User: The target is a YtzH-like protein from Bacillaceae: MQLNYRDQLMLLKDILSEHESECCGSVAEYEQLERLIRSLMANAEVNDQLKQSLETIYTYCQNGKNSSDITDFIASHKGQLTQWLEDINALS

The starting nanobody is: QLQLVESGGGLVQAGGSLRLSCTASGSAAGMGWFRQGPGKEREFVAYINWKTGSTYYADSVKGRFTISRDNAKNTLYLQMNSLKSEDTAVYYCAARDRSYVEFDVWGKGTRVTVSS

Modelled complex:
């Protein structure tokens, strides 16, 4: 059973917020974010401005998944995580 | 295998309150409540991040329902206040793992009926 796009956005925000506040993550969480973003990108109900932010967040996920130290990677992106969460809230 | 057991459903008058519980047999990254009313699609009600305690609510229940957790008991709660007839539904506890996009474990549901 597939989540609707609002539920997918809720999960996306929840995971990104956890990265922002805890600076902890895993390869599995990045892969989950990637799957959420691919699904949202394919949904016609999601506006183009939000999709532009999602593309940037997708790149963050790819780089984080492949980083040598995920904790340090997340910490170095804290400001961007804050901005992305604000953008998602404004555009959804 | 993670298992979820709901309880606390029943018949209640409009304006009344009811508390649902869901006991989990193991750990989850987040847990939530969904509901399916008569002739309706299943809809999101509330979610809580198990680690951070951050909460999210559907607009239709915001201000009336409160999701909470007891980490020591591995138990999820939904306090439902100011109940309306449109809150009549089977309520499902659901859990997600960090490996999945969606909620991958579901309870069997508990029925809530709100009479006018």
């Amino acid at each position: 059973m597939q989540l609707n796009y609002r539920d997918q956005l809720m999960l996306l925000k929840d995971i990104l917020s956890e990265h922002e506040s805890e600076c902890c993550g895993s390869v599995a969480e990045y892969e989950q974010l990637e799957r959420l973003i691919r699904s949202l990108m394919a949904n016609a109900e999601v506006n183009d401005q939000l999709k532009q932010s999602l593309e940037t967040i997708y790149t963050y996920c790819q780089n984080g998944k492949n980083s040598s130290d995920i904790t340090d990677f997340i910490a170095s992106h804290k400001g961007q995580l804050t901005q992305w969460l604000e953008d998602i809230n404004a555009l959804s | 295998q993670l298992q979820l057991v709901e309880s606390g459903g029943g018949l209640v008058q409009a304006g009344g309150s009811l508390r649902l519980s869901c006991t989990a047999s193991g750990s989850a990254a987040g847990m939530g409540w969904f509901r399916q009313g008569p002739g309706k699609e299943r809809e999101f009600v509330a979610y809580i991040n198990w680690k951070t305690g951050s909460t999210y609510y559907a607009d239709s229940v915001k201000g009336r329902f409160t999701i909470s957790r007891d980490n020591a008991k591995n138990t999820l709660y939904l306090q439902m206040n100011s109940l309306k007839s449109e809150d009549t539904a089977v309520y499902y506890c659901a859990a997600r793992d960090r490996s999945y996009v969606e909620f991958d474990v579901w309870g069997k549901g508990t029925r809530v009926t709100v009479s006018s």

Where do they meet?

Advisor: On a mostly helical target surface, where hydrophobic L3, M10, L11, I15 and L36 accompany acidic D14, E18 and E22. Numbering is sequential along each chain, not an antibody scheme. All structures and binding effects here are computed predictions, not measurements.

User: Would R98I/E102L in the nanobody be predicted to mature affinity?

Advisor: No, predicted affinity erodes. I98 keeps the contact with target E29 and adds A28, while L102 keeps target L3 and adds Q8. Losing a positive charge beside E29 may outweigh these additions, but neither replacement is isolated. The parent sequence, meaning the best so far, stays unchanged.

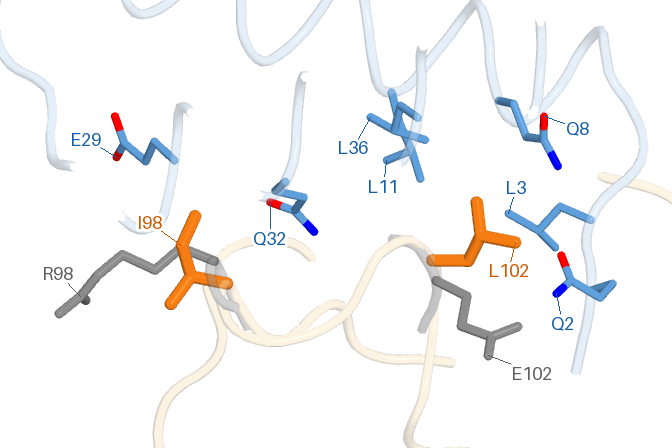
R98I/E102L is shown with old side chains gray, new ones orange and target residues, including L3, Q8 and E29, blue. Dashes in these pictures mark polar contacts in a single prediction; the text follows the consensus of the predictions, so the two can differ.

User: Does N49S/S99Y represent an improvement in predicted binding?

Advisor: No, a large regression. In the parent, N49 hydrogen-bonds to target D14 and E18, and S99 has a backbone hydrogen bond with target R35. The variant cannot be placed reliably, so a serine too short or a tyrosine too bulky is only conjecture.

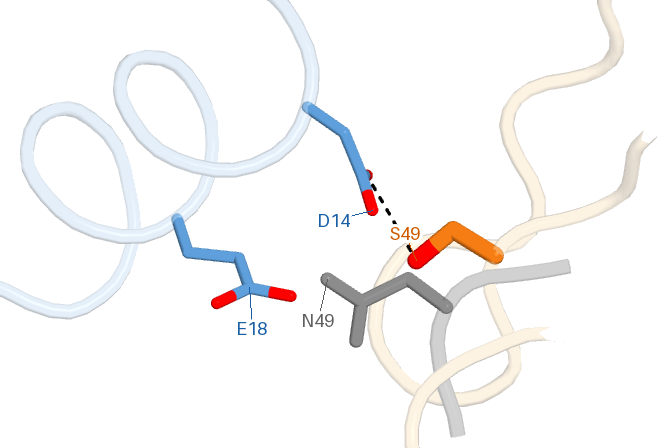
N49S is shown with target D14 and E18.

User: Can you tell me whether S99G improves or worsens binding?

Advisor: Neither; it is predicted to be neutral. The backbone hydrogen bond to target R35 survives, suggesting that the serine side chain adds little. The parent keeps S99.

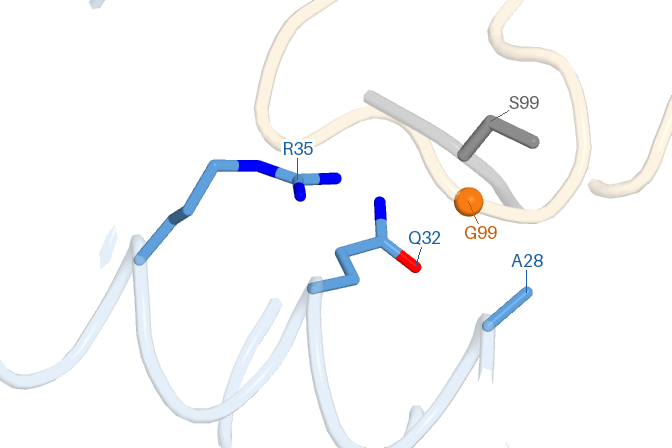
S99G is shown with target A28, Q32 and R35.

User: Would V101L count as affinity-maturing?

Advisor: No, predicted affinity stays about flat. Leucine lies against target R35 and L36 as valine does, with no evident benefit from its extra carbon. V101 stays.

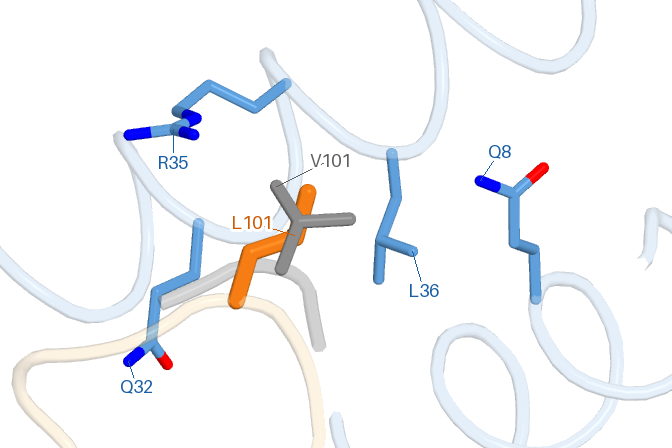
V101L is shown with target Q32, R35 and L36.

User: Is E102Y/F103W an improvement?

Advisor: No, predicted binding falls sharply. In the parent, both positions touch target L3, and F103 also meets L11. Two enlarged side chains may crowd this patch, but there is no dependable pose to confirm it.

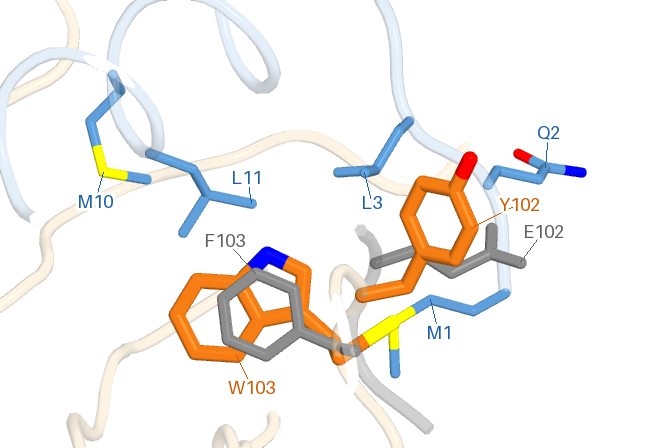
E102Y/F103W is shown with target L3, M10 and L11.

User: Does F103L improve or worsen binding?

Advisor: It improves predicted binding and joins the parent sequence. Leucine keeps target L11 but loses L3, and binder R96 loses its hydrogen bond to target Q32. Those losses do not explain the gain; perhaps a smaller hydrophobic side chain fits more easily.

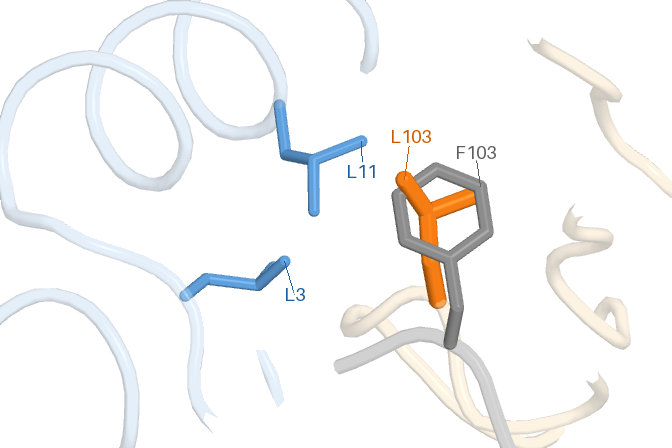
F103L is shown with target L3 and L11.

User: Would S54I/Y100S mature affinity?

Advisor: Yes, predicted affinity rises, and both replacements carry forward. Position 54, previously without a steady contact, now grazes target S17. Position 100 trades a backbone hydrogen bond with target Q32 for a faint touch, and binder Y56 gains target K13. Removing the bulky ring may let the loop resettle, though either replacement could be responsible.

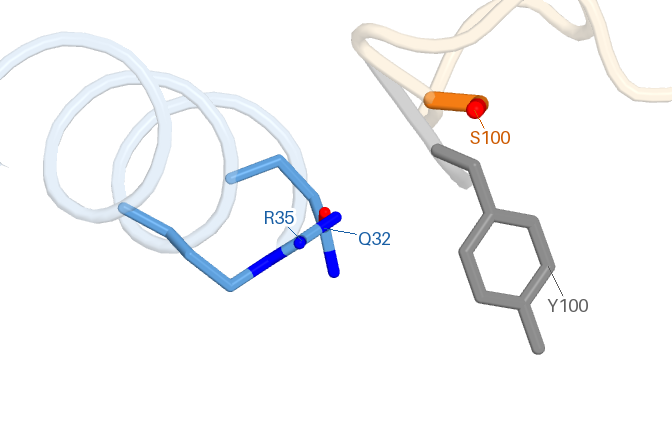
Y100S is shown with target Q32 and R35.

User: Does V101L represent an improvement on this new parent?

Advisor: No, modelled binding is about the same. V101 now nestles among target I15, Q32, L33 and L36, whereas leucine lies against A28 and E29. The different contacts bring no clear advantage, so valine stays.

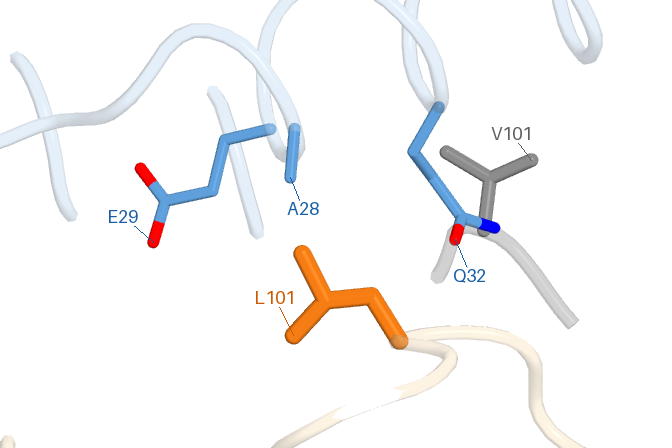
V101L is shown with target A28, E29 and Q32, the old binder overlaid on the new pose.

User: Does E102T help or hurt?

Advisor: It helps predicted binding and is kept. Both side chains only brush target L3 and L11, so contacts do not explain it. Shedding a negative charge near hydrophobic residues is one plausible benefit.

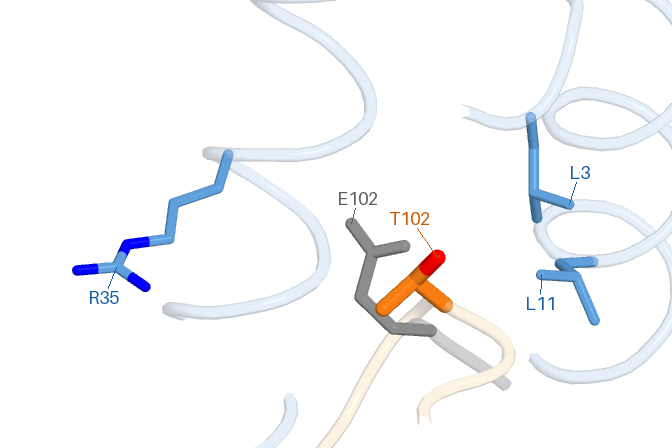
E102T is shown with target L3, L11 and R35.

User: Would Y56R be an affinity-maturing replacement?

Advisor: No, it erodes predicted affinity. Tyrosine rests on target M10, K13 and D14. Arginine loses D14 and brings its positive charge close to K13, which probably repels it.

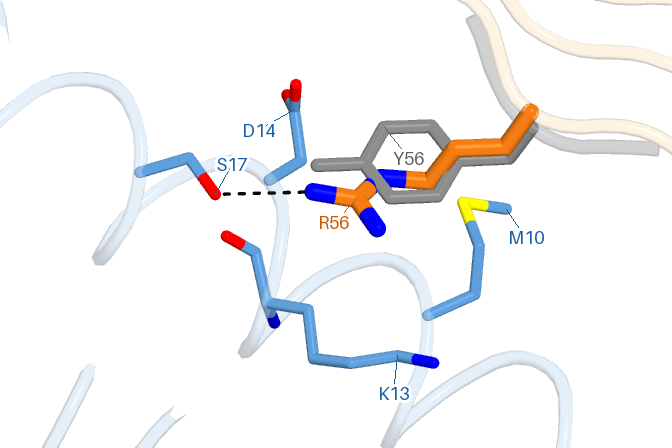
Y56R is shown with target M10, K13 and D14.

User: Does Y47V improve on the parent?

Advisor: No, it is a large predicted regression. Y47 covers target M10, L11 and D14 and hydrogen-bonds to D14. Valine has neither the reach nor the hydroxyl, which may be why no reliable pose emerges.

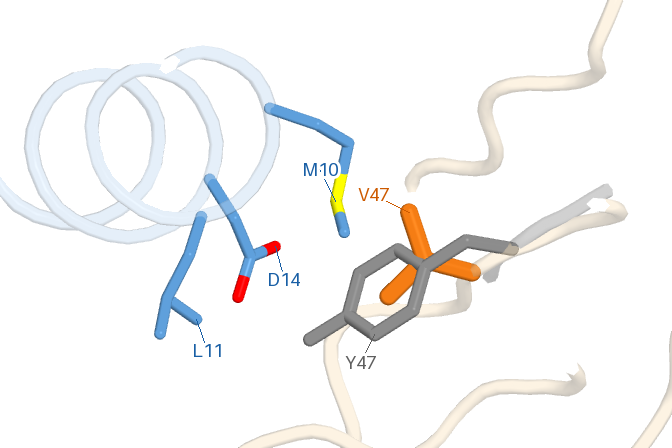
Y47V is shown with target M10, L11 and D14.

User: Is binding better or worse with V101M?

Advisor: Worse, by prediction. Methionine keeps target Q32 and L36 and adds R35, but gives up I15 and L33. Compact, branched valine seems to suit that hydrophobic patch better than a long, flexible chain.

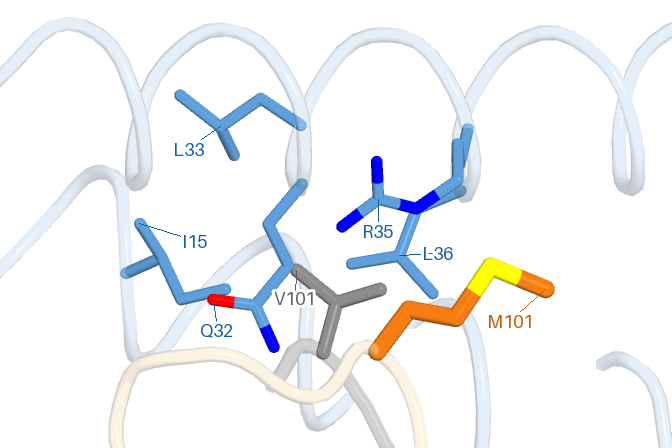
V101M is shown with target I15, Q32, L33, R35 and L36.

User: Would T52H/R96H mature affinity?

Advisor: No, predicted affinity drops steeply. In the parent, T52 touches target E22, while R96 forms a salt bridge with target D14 and leans on I15. Shorter, mostly neutral histidine would probably lose that bridge, but this trial gives no trustworthy pose and does not separate the replacements.

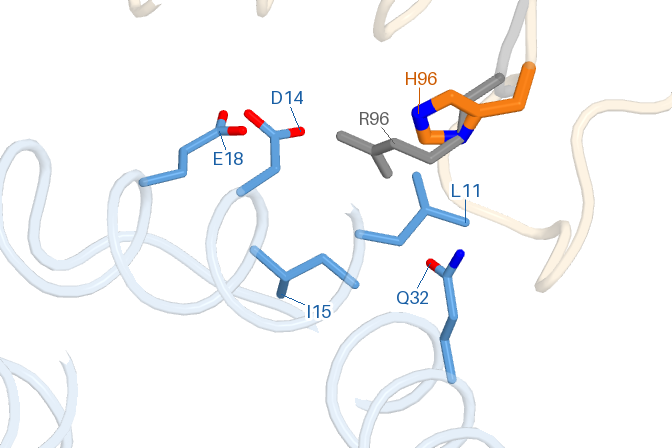
R96H is shown with target D14, I15 and E18.

User: Does D97E/S99G represent an improvement?

Advisor: Yes, a predicted improvement, and both enter the parent sequence. Neither residue at 97 holds a steady contact, while the light touch of 99 on target Q32 spreads to A28 and E29. Elsewhere, binder K51 gains a salt bridge with target E22, and L103 regains packing against target L11, suggesting an indirect effect. S99G was neutral alone on an earlier parent, so the credit is unclear.

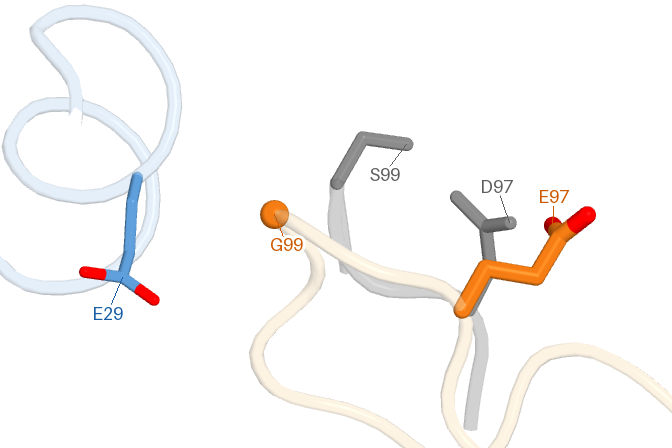
D97E/S99G is shown with target E29.

User: Can you tell me whether Y56T improves or worsens binding?

Advisor: It worsens predicted binding. Threonine keeps target M10 but loses K13 and D14, probably for lack of reach. Binder R98 also loses its salt bridge to target E18, although G99 gains a backbone hydrogen bond with target Q32.

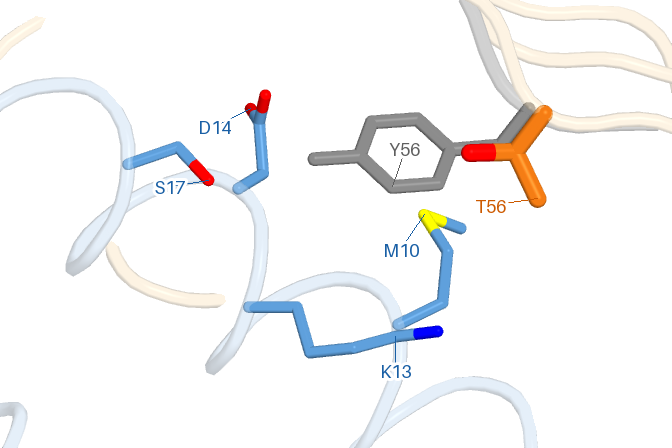
Y56T is shown with target M10, K13 and D14.

User: Would Y56I/S100D be considered affinity-maturing?

Advisor: No, predicted affinity declines. I56 keeps target M10 and K13 but loses D14, while D100 skims target Q32 as well as I15. Binder G99 and V101 gain backbone hydrogen bonds with Q32, but F34 loses target L3 and D7, and Y47 loses target L11. The lost packing may outweigh the new bonds, with either replacement to blame.

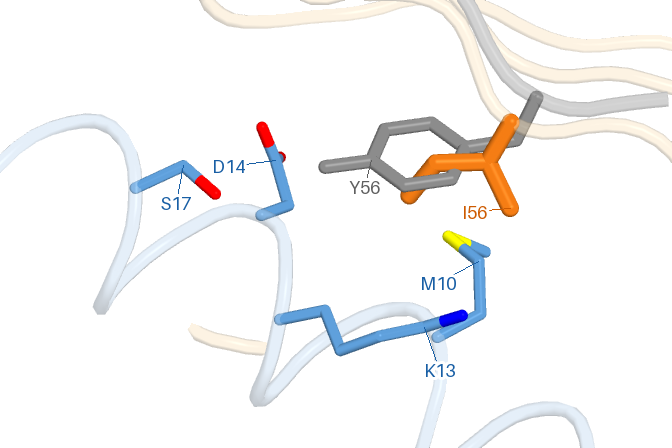
Y56I is shown with target M10, K13 and D14.

User: Which design comes out best overall?

Advisor: The one carrying S54I/D97E/S99G/Y100S/E102T/F103L. It has a confidently modelled interface and is predicted to bind far better than the start: QLQLVESGGGLVQAGGSLRLSCTASGSAAGMGWFRQGPGKEREFVAYINWKTGITYYADSVKGRFTISRDNAKNTLYLQMNSLKSEDTAVYYCAARERGSVTLDVWGKGTRVTVSS

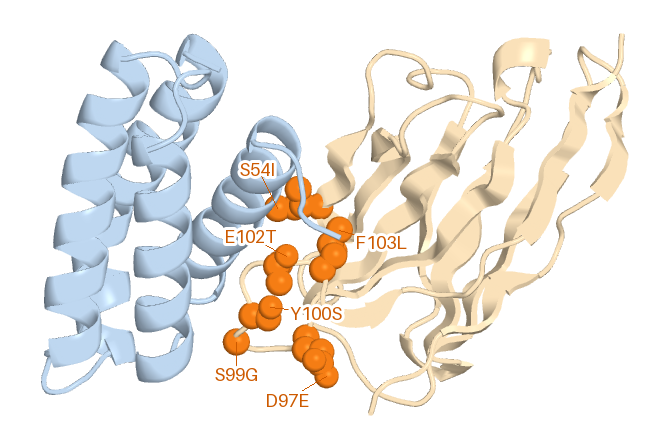
The final complex is shown with the target pale blue, the binder pale orange and the replaced side chains as orange spheres.

User: What does this target want from a binder?

Advisor: The predictions favor tyrosines at binder 47 and 56, spread over target M10 and D14, with F34 and F44 adding packing nearby. They favor hydrogen-bond donors and positive charges facing the target's acids: N49 to D14 and E18, R96 to D14, R98 to E18, and K51 to E22. Modest hydrophobic side chains suit the rest, with V101 against target I15, L33 and L36, and L103 against target L3 and L11. Threonine is preferred to glutamate at 102, while small residues at 99 and 100 gain support only from paired replacements.

The predictions argue against removing either tyrosine, placing a positive charge beside target K13, or using methionine at 101. Paired trials also caution against large aromatics at 102 and 103 together, and against disturbing N49 or R96.